Side-chain swaps in a minibinder designed against a Streptomyces DinB family protein

The binder covered a largely helical surface of a DinB family protein from Streptomyces. This surface combined a patch of methionine, leucine and phenylalanine with a stretch rich in histidine and acidic residues, and was bordered by loops, one bearing a proline and a tryptophan. The 80-residue minibinder met it mainly through its first two helices.

Target sequence: MVADALREYTAGWQRLLRAPELDDRRAGLPAWSPLESGCHVRDMCLLFHTRLDAILGESAIAPRISTEGDTLRRYQDEDPRQVAEELGRAAVTLARRLAAFTAEDWDRADPRLADPRLTVGFFTRHLLHDIAHDLAEAERDQ

Starting binder sequence: MVEELYGRSWALIDKIRDLLKKARKAGFDELAEEVRKLLRKFKEIKLSRYSSFNFEEFKKEVKKAEKELEKLEKEFEKLK

This is the structural model for those sequences.
């Protein structure tokens, strides 16, 4: 269910990033383009593993991306076709992990936080909402 | 409470994008650049929250961005 939604949004993102008219739509756009949104989604998927590791007490493949202040300044220079590929791989890896979760996994709260409602399920639902929101924004910019 | 904060953050991004569009259409280039900087800064804040989360810190960042947006909206009305 959750993994299927992630795959669906990913397919939408890949279609957008691979569309021939993407370069034309970037011209004259706001500073935050569909390409930049796609890069942001890719990185959200990569960084989310760090959250899951902390909650589940596991060692997982950690993403190698900077979280310091200049991470986003290079998004506009990335290749849309490469971004579509990287986003696809990041999402598939995350979807496989989510699909393996038990009911107990979904209900585990982040031990670093005081609110027991801040669970794997909570954070995953909000990640999906962010990805969907960003896709809708990018589609409006076309 | 946390769900409300996330909803506010999504609404905030929509409002910032709307102001950016208006400022560009009106030819207010300096204002548009300031609005663009706000959007980028807030997106960076949201990205960093996917690897860690502190509710009070995120709440403060949302409020700070809302205040900056209000300032920029007032500037737009002054120029309009």
């Amino acid at each position: 269910m959750v993994a299927d939604a992630l795959r669906e949004y990913t397919a939408g993102w890949q279609r957008l990033l691979r569309a021939p008219e993407l370069d034309d739509r970037r011209a004259g756009l706001p500073a935050w383009s569909p390409l930049e949104s796609g890069c942001h989604v890719r990185d959200m998927c990569l960084l989310f593993h760090t959250r899951l590791d902390a909650i589940l007490g596991e060692s997982a493949i950690a993403p190698r991306i900077s979280t310091e202040g200049d991470t986003l300044r290079r998004y506009q220079d990335e290749d849309p076709r490469q971004v579509a590929e990287e986003l696809g791989r990041a999402a598939v890896t995350l979807a496989r992990r989510l699909a393996a979760f038990t009911a107990e996994d979904w209900d585990r709260a982040d031990p670093r936080l005081a609110d027991p409602r801040l669970t794997v399920g909570f954070f995953t639902r909000h990640l999906l909402h962010d990805i969907a929101h960003d896709l809708a924004e990018a589609e409006r910019d076309q | 409470m946390v769900e409300e904060l996330y909803g506010r953050s999504w609404a905030l991004i929509d409002k910032i994008r709307d102001l950016l569009k208006k400022a560009r259409k009106a030819g207010f280039d300096e204002l548009a650049e300031e609005v663009r900087k706000l959007l980028r800064k807030f997106k960076e804040i949201k990205l960093s929250r996917y690897s860690s989360f502190n509710f009070e810190e995120f709440k403060k960042e949302v409020k700070k961005a809302e205040k900056e947006l209000e300032k920029l909206e007032k500037e737009f009305e002054k120029l309009k």

All structures and all changes in binding were predicted by computation, and none was checked by measurement. Each trial altered the reference, meaning the best design up to that point, and was compared with it. The starting binder was the first reference, and swaps were carried forward only when they improved on the reference.

In the first trial, Lys46→Thr in the binder's second helix was a predicted loss for binding. The lysine had formed a salt bridge with target Asp130, whereas the short, uncharged threonine only grazed target His40. Contacts elsewhere came and went, but the missing charge pair was the most direct explanation.

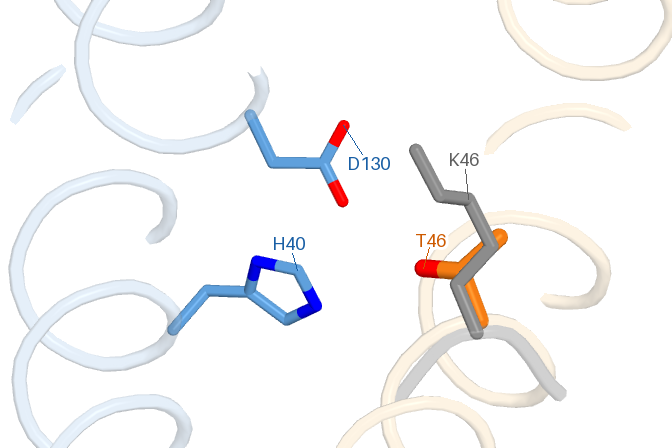
Binder swap Lys46→Thr near target His40 and Asp130, with the old side chain in gray, the new one in orange and target residues in blue. Dashes in these pictures mark polar contacts in a single prediction; only those that persist from model to model count as bonds in the text.

The Tyr6→Ser/Trp10→Ser variant, altered in the first helix, performed worse against the modelled target than the reference. Tyr6 had rested against target Phe122 and His126, while Trp10 had spanned His126, His129, Asp130 and His133 and donated a hydrogen bond to Asp130. The serines formed hydrogen bonds to target His126 and His129 but no longer reached Phe122 or Asp130. Small polar groups apparently could not replace the broad aromatic surfaces, although the cost could not be divided between the two swaps.

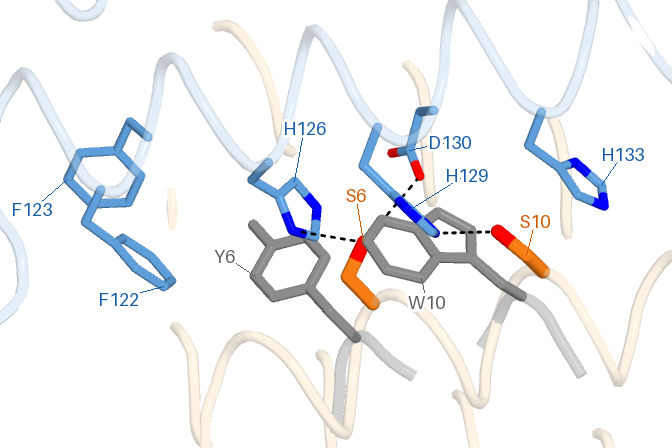
Binder swaps Tyr6→Ser/Trp10→Ser with target Phe122, His126, His129, Asp130 and His133.

With Tyr50→Ile applied in the second helix, binding was expected to remain about the same. The tyrosine had contacted target Met44, Leu127 and Asp130, with a hydrogen bond to the aspartate. Isoleucine kept Met44, settled against target Leu47 and Phe48, and made a backbone hydrogen bond with target Arg51. The new hydrophobic packing seemed to balance what was given up, and the reference retained its tyrosine.

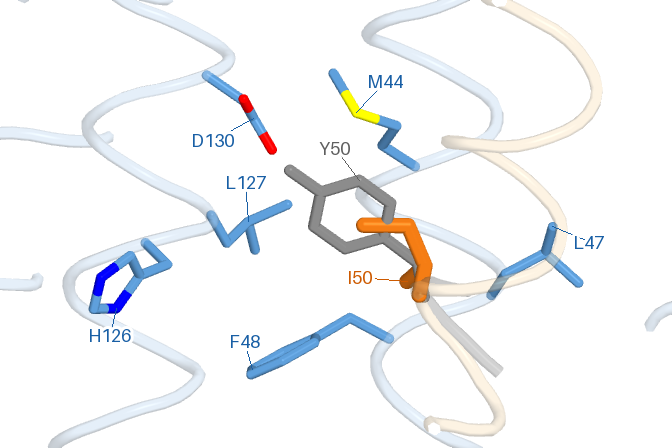
Binder swap Tyr50→Ile with target Met44, Leu47, Phe48, Leu127 and Asp130.

Tyr50→His/Ser51→Asp amounted to a predicted downgrade in binding. Of the tyrosine's partners, histidine retained only target Met44. Aspartate touched target Leu47 and Thr50, as serine had, and binder Phe53 in the adjoining loop came away from target Arg51, Leu113 and Phe123. A more polar pair probably suited this hydrophobic patch poorly, but neither swap was tested alone.

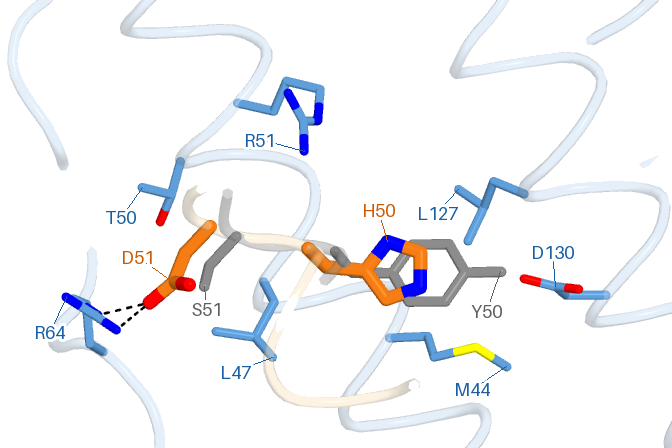
Binder swaps Tyr50→His/Ser51→Asp with target Met44, Leu47, Thr50, Leu127 and Asp130.

For Lys46→His, the computed effect on binding relative to the reference was negative. Histidine, shorter than lysine and mostly uncharged at neutral pH, brushed target His40 and Asp130 without forming the salt bridge. Binder Phe53 also left target Leu113 and Phe123. Together with the threonine result, this suggested that the position needed a positive charge able to reach target Asp130.

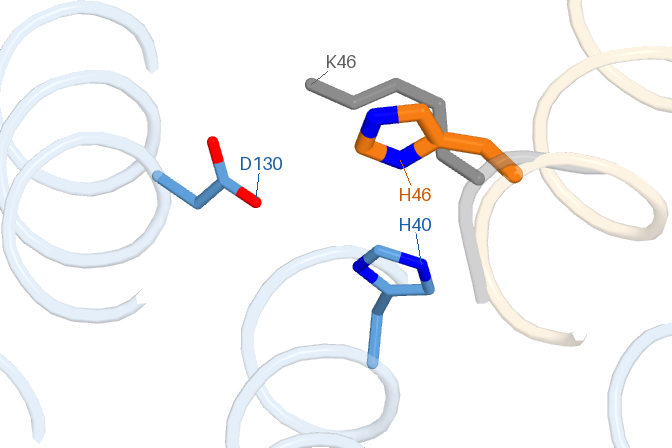
Binder swap Lys46→His with target His40 and Asp130.

Leu47→Ile, in the binder's second helix, registered as a loss for predicted binding. The leucine had nestled among target His40, Asp43, Met44 and Leu47, but isoleucine kept only His40. The binder also sat differently on the target, with its Trp10 leaving target His133 and its Leu39 leaving target Trp32. The two side chains are equal in size, so the likely cause was shape: isoleucine branches closer to the backbone.

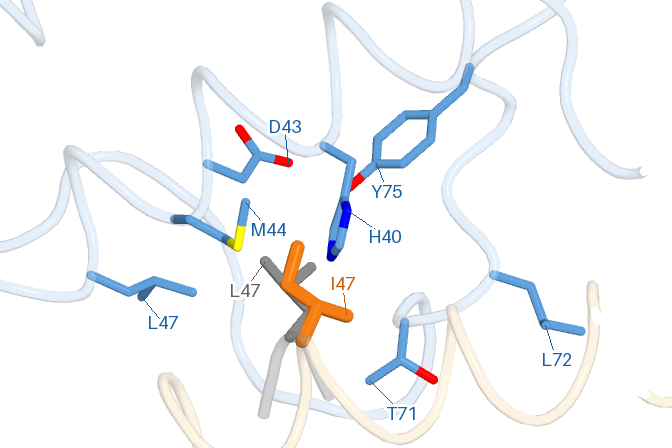
Binder swap Leu47→Ile with target His40, Asp43, Met44 and Leu47.

The Lys21→Arg/Tyr50→Ile variant outperformed the reference in the prediction. Lys21, in the first helix, had made no lasting contact, whereas arginine formed a salt bridge with target Asp141 despite the nearby positive charge of target Arg140. Ile50 again lay against target Met44, Leu47 and Phe48. Since Tyr50→Ile alone had been neutral, the gain probably came from the arginine, alone or in combination with the isoleucine. Both swaps entered the new reference.

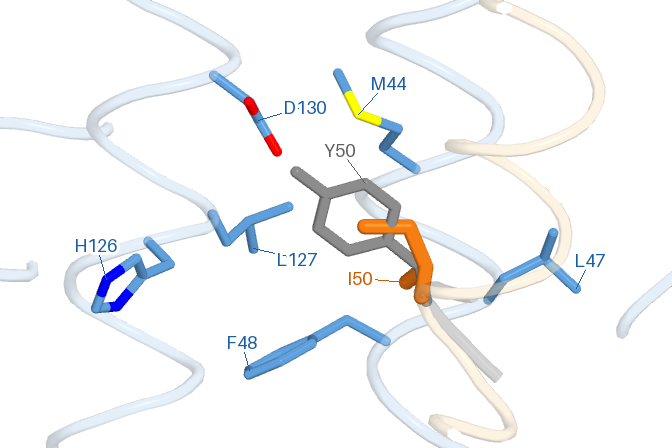
Binder swap Tyr50→Ile, one of this trial's pair, with target Met44, Leu47, Phe48, Leu127 and Asp130.

When Ile50→Gly was applied, binding was expected to weaken sharply. Without a side chain, the position lost target Met44 and Phe48 and made only glancing contact with target Leu47 and Arg51. Farther away, binder Arg36 lost its hydrogen bond to the backbone of target Ala31 and its salt bridge with target Glu36. Glycine presumably left the hydrophobic patch uncovered, and may also have loosened the binder's helix.

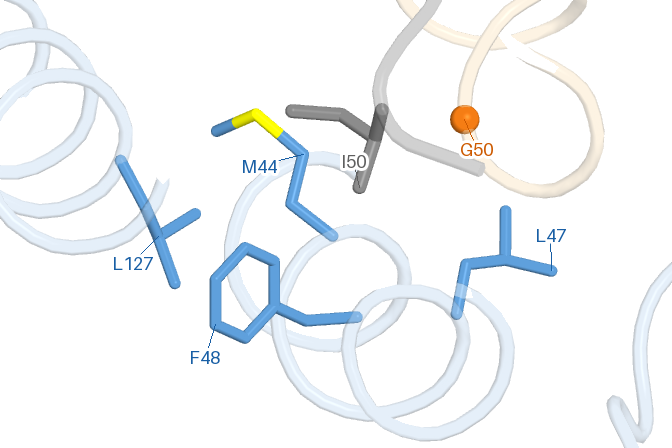
Binder swap Ile50→Gly with target Met44, Leu47, Phe48 and Leu127.

Glu3→Thr/Tyr6→Glu, near the start of the first helix, was a modelled downgrade to binding. In the reference, Glu3 had lain against target Phe122 and formed a hydrogen bond with His126, while threonine scarcely reached Phe122. Glutamate at binder position 6 kept target His126 but lost Phe122. Reduced cover of that aromatic ring was a plausible cause, as in the serine trial, though Tyr6 was not changed alone in either case.

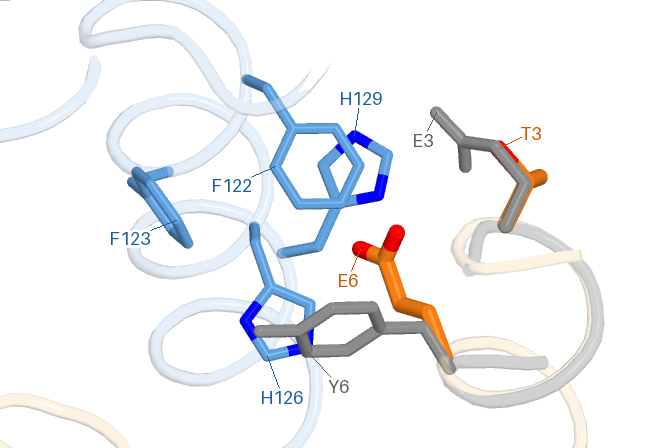
Binder swaps Glu3→Thr/Tyr6→Glu with target Phe122, Phe123, His126 and His129.

The computed outcome of Met1→Gln was flat for binding. The binder's terminal methionine had only skimmed target Arg117, and glutamine found no consistent partner. The position appeared too peripheral for the change to matter, and methionine stayed.

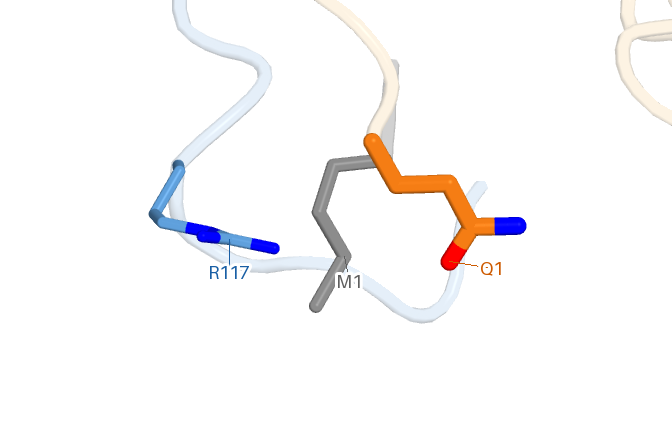
Binder swap Met1→Gln with target Arg117.

Arg49→Glu, in the second helix, made little difference to predicted binding. Glutamate preserved the backbone hydrogen bond with target Arg51 and added a salt bridge to the same residue. However, binder Arg17 lost its salt bridge with target Asp141, binder Ser51 its backbone hydrogen bond with target Arg112, and binder Phe53 its contact with target Leu113. These losses may have offset the new charge pair, and the swap was not kept.

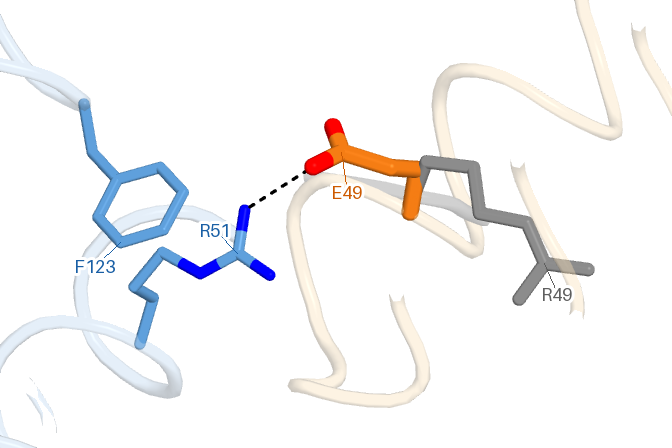
Binder swap Arg49→Glu with target Arg51 and Phe123.

Against the target, the Glu44→Tyr variant was predicted to perform worse than the reference. Glutamate in the second helix had touched target Leu72, and tyrosine touched both Thr71 and Leu72. Binder Arg36 meanwhile lost its polar links to target Ala31 and Glu36. The local contacts did not explain the decline, although the larger ring may have disturbed the fit farther along the helix.

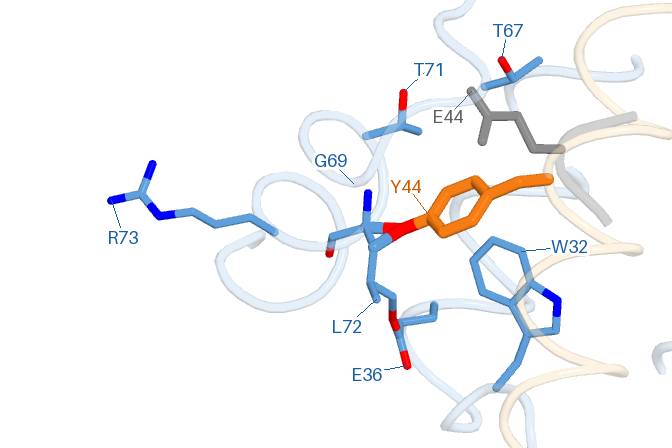
Binder swap Glu44→Tyr with target Trp32, Glu36, Thr71, Leu72 and Arg73.

With Arg24→Phe in the first helix, binding was expected to persist essentially unchanged. Arginine had donated a hydrogen bond to the backbone of target Pro30, and phenylalanine lay against the same proline. Binder Leu20 gained contact with that residue, while binder Ala32 and Arg36 lost it. This loop appeared to accept either a polar or an aromatic partner, and arginine was retained.

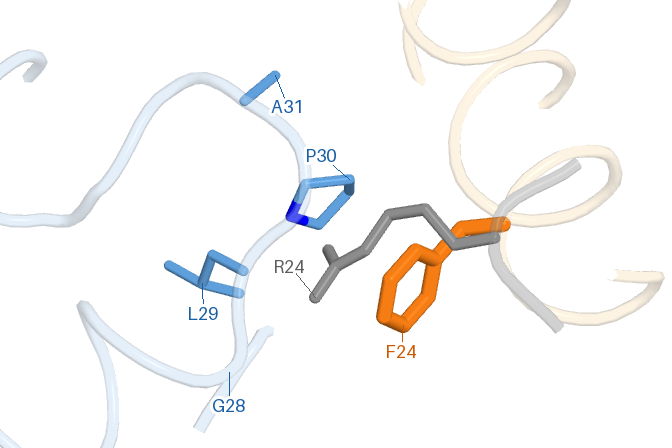
Binder swap Arg24→Phe with target Gly28, Leu29, Pro30 and Ala31.

Leu20→Ser, one helical turn away, counted as a neutral swap for modelled binding. The leucine had made only light contact with target Pro30, Ala31 and Trp32, and serine formed a hydrogen bond to the backbone of Ala31. There was apparently little packing to lose, and the reference kept leucine.

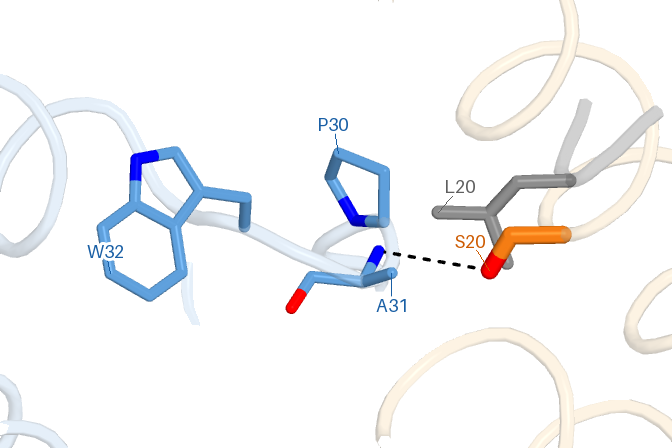
Binder swap Leu20→Ser with target Pro30, Ala31 and Trp32.

Computed against the reference, Lys37→Glu in the second helix was positive for binding. Neither side chain held a persistent target contact in this comparison, and the only addition was between binder Asp29 and target Leu29. The contacts therefore offered no clear explanation, although reversing the charge may have improved longer-range electrostatics. This variant became the reference.

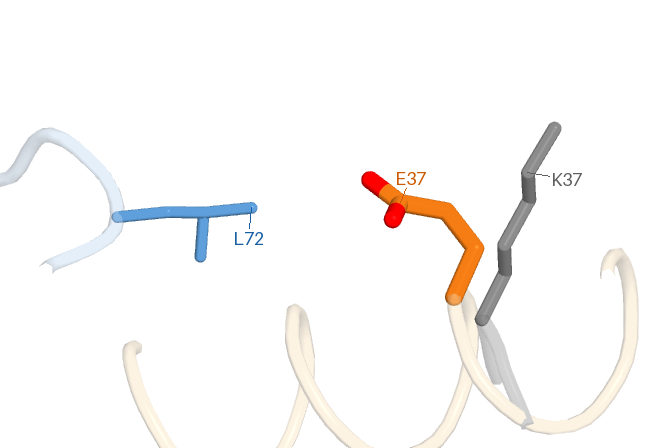
Binder swap Lys37→Glu with target Leu72.

Lys43→Asn, also in the second helix, was a large predicted loss for binding. Asparagine retained the contacts with target Trp32 and His40, including the backbone hydrogen bond to His40, but could not reproduce the lysine's salt bridge with target Asp134. Binder Arg24, Asp29 and Arg36 also lost contacts with the target loop at Leu29 and Pro30. With the local packing preserved, the missing charge pair was the likeliest cause.

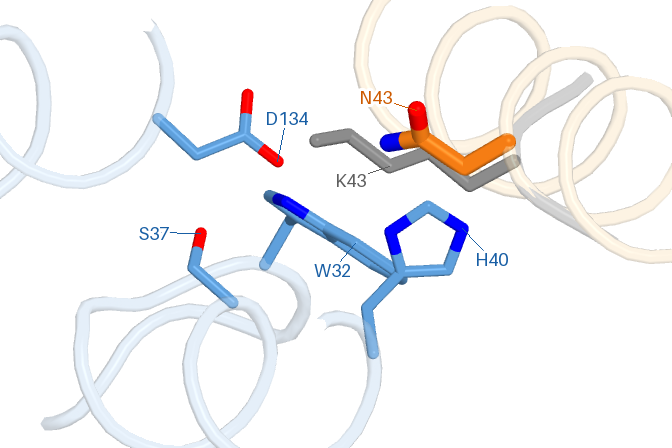
Binder swap Lys43→Asn with target Trp32, Ser37, His40 and Asp134.

The Arg49→Gln variant bound the target better than the reference in the prediction, and it was adopted. Glutamine kept the backbone hydrogen bond with target Arg51 and added no contact, while binder Ser51 lost its backbone hydrogen bond with target Arg112. The contacts did not account for the gain. Less repulsion from target Arg51 was a possible but incomplete explanation, because glutamate had also removed the positive charge, in an earlier reference, without a net benefit.

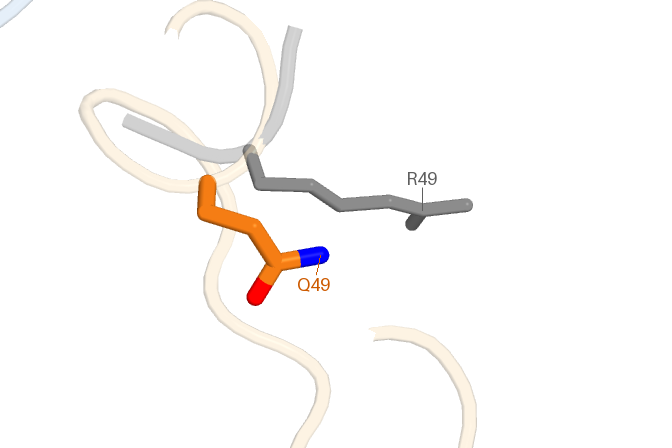
Binder swap Arg49→Gln, with no target residue near enough to be drawn.

This variant was the best design overall. It carried Lys21→Arg/Lys37→Glu/Arg49→Gln/Tyr50→Ile and was predicted to bind far better than the starting binder, through a confidently modelled interface. In this model, binder Glu37 formed a salt bridge with target Arg73, which offered a tentative reason for its earlier benefit.

Final binder sequence: MVEELYGRSWALIDKIRDLLRKARKAGFDELAEEVRELLRKFKEIKLSQISSFNFEEFKKEVKKAEKELEKLEKEFEKLK

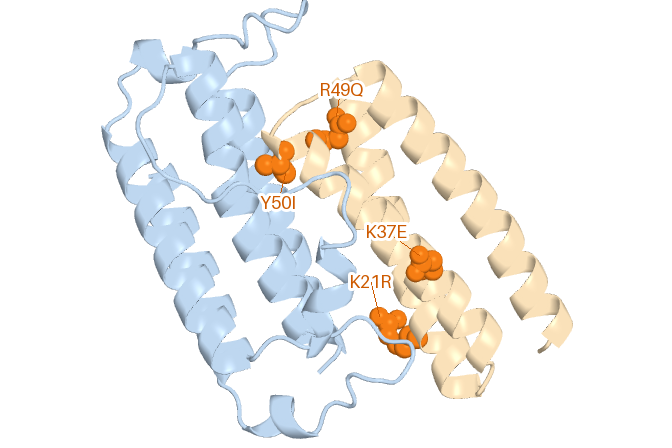
The whole final complex, with the target in pale blue, the binder in pale orange and the side chains that differ from the start as orange spheres.

Overall, the predictions favored long, positively charged binder side chains facing the target's aspartates: Lys43 at Asp134, Lys46 at Asp130 and, probably, Arg21 at Asp141. At the hydrophobic patch around target Met44 and Leu47, they favored leucine specifically at binder position 47 and a bulky, largely hydrophobic residue at position 50, either isoleucine or tyrosine. Along the first helix they favored keeping binder Glu3, Tyr6 and Trp10 over target Phe122 and the neighboring histidines, although these were tested only in pairs. Glutamate at binder position 37 and glutamine at 49 were preferred for less certain reasons, while positions 1, 20 and 24 tolerated the swaps tried.

The predictions argued most strongly against removing the side chain at binder position 50 or the charge at 43. They also disfavored shorter, neutral residues at 46, isoleucine at 47, tyrosine at 44, an added-polarity pair at 50 and 51, and polar replacements for the first helix's aromatic rings. A new hydrogen bond or salt bridge was not sufficient for a predicted gain when established contacts were lost in exchange.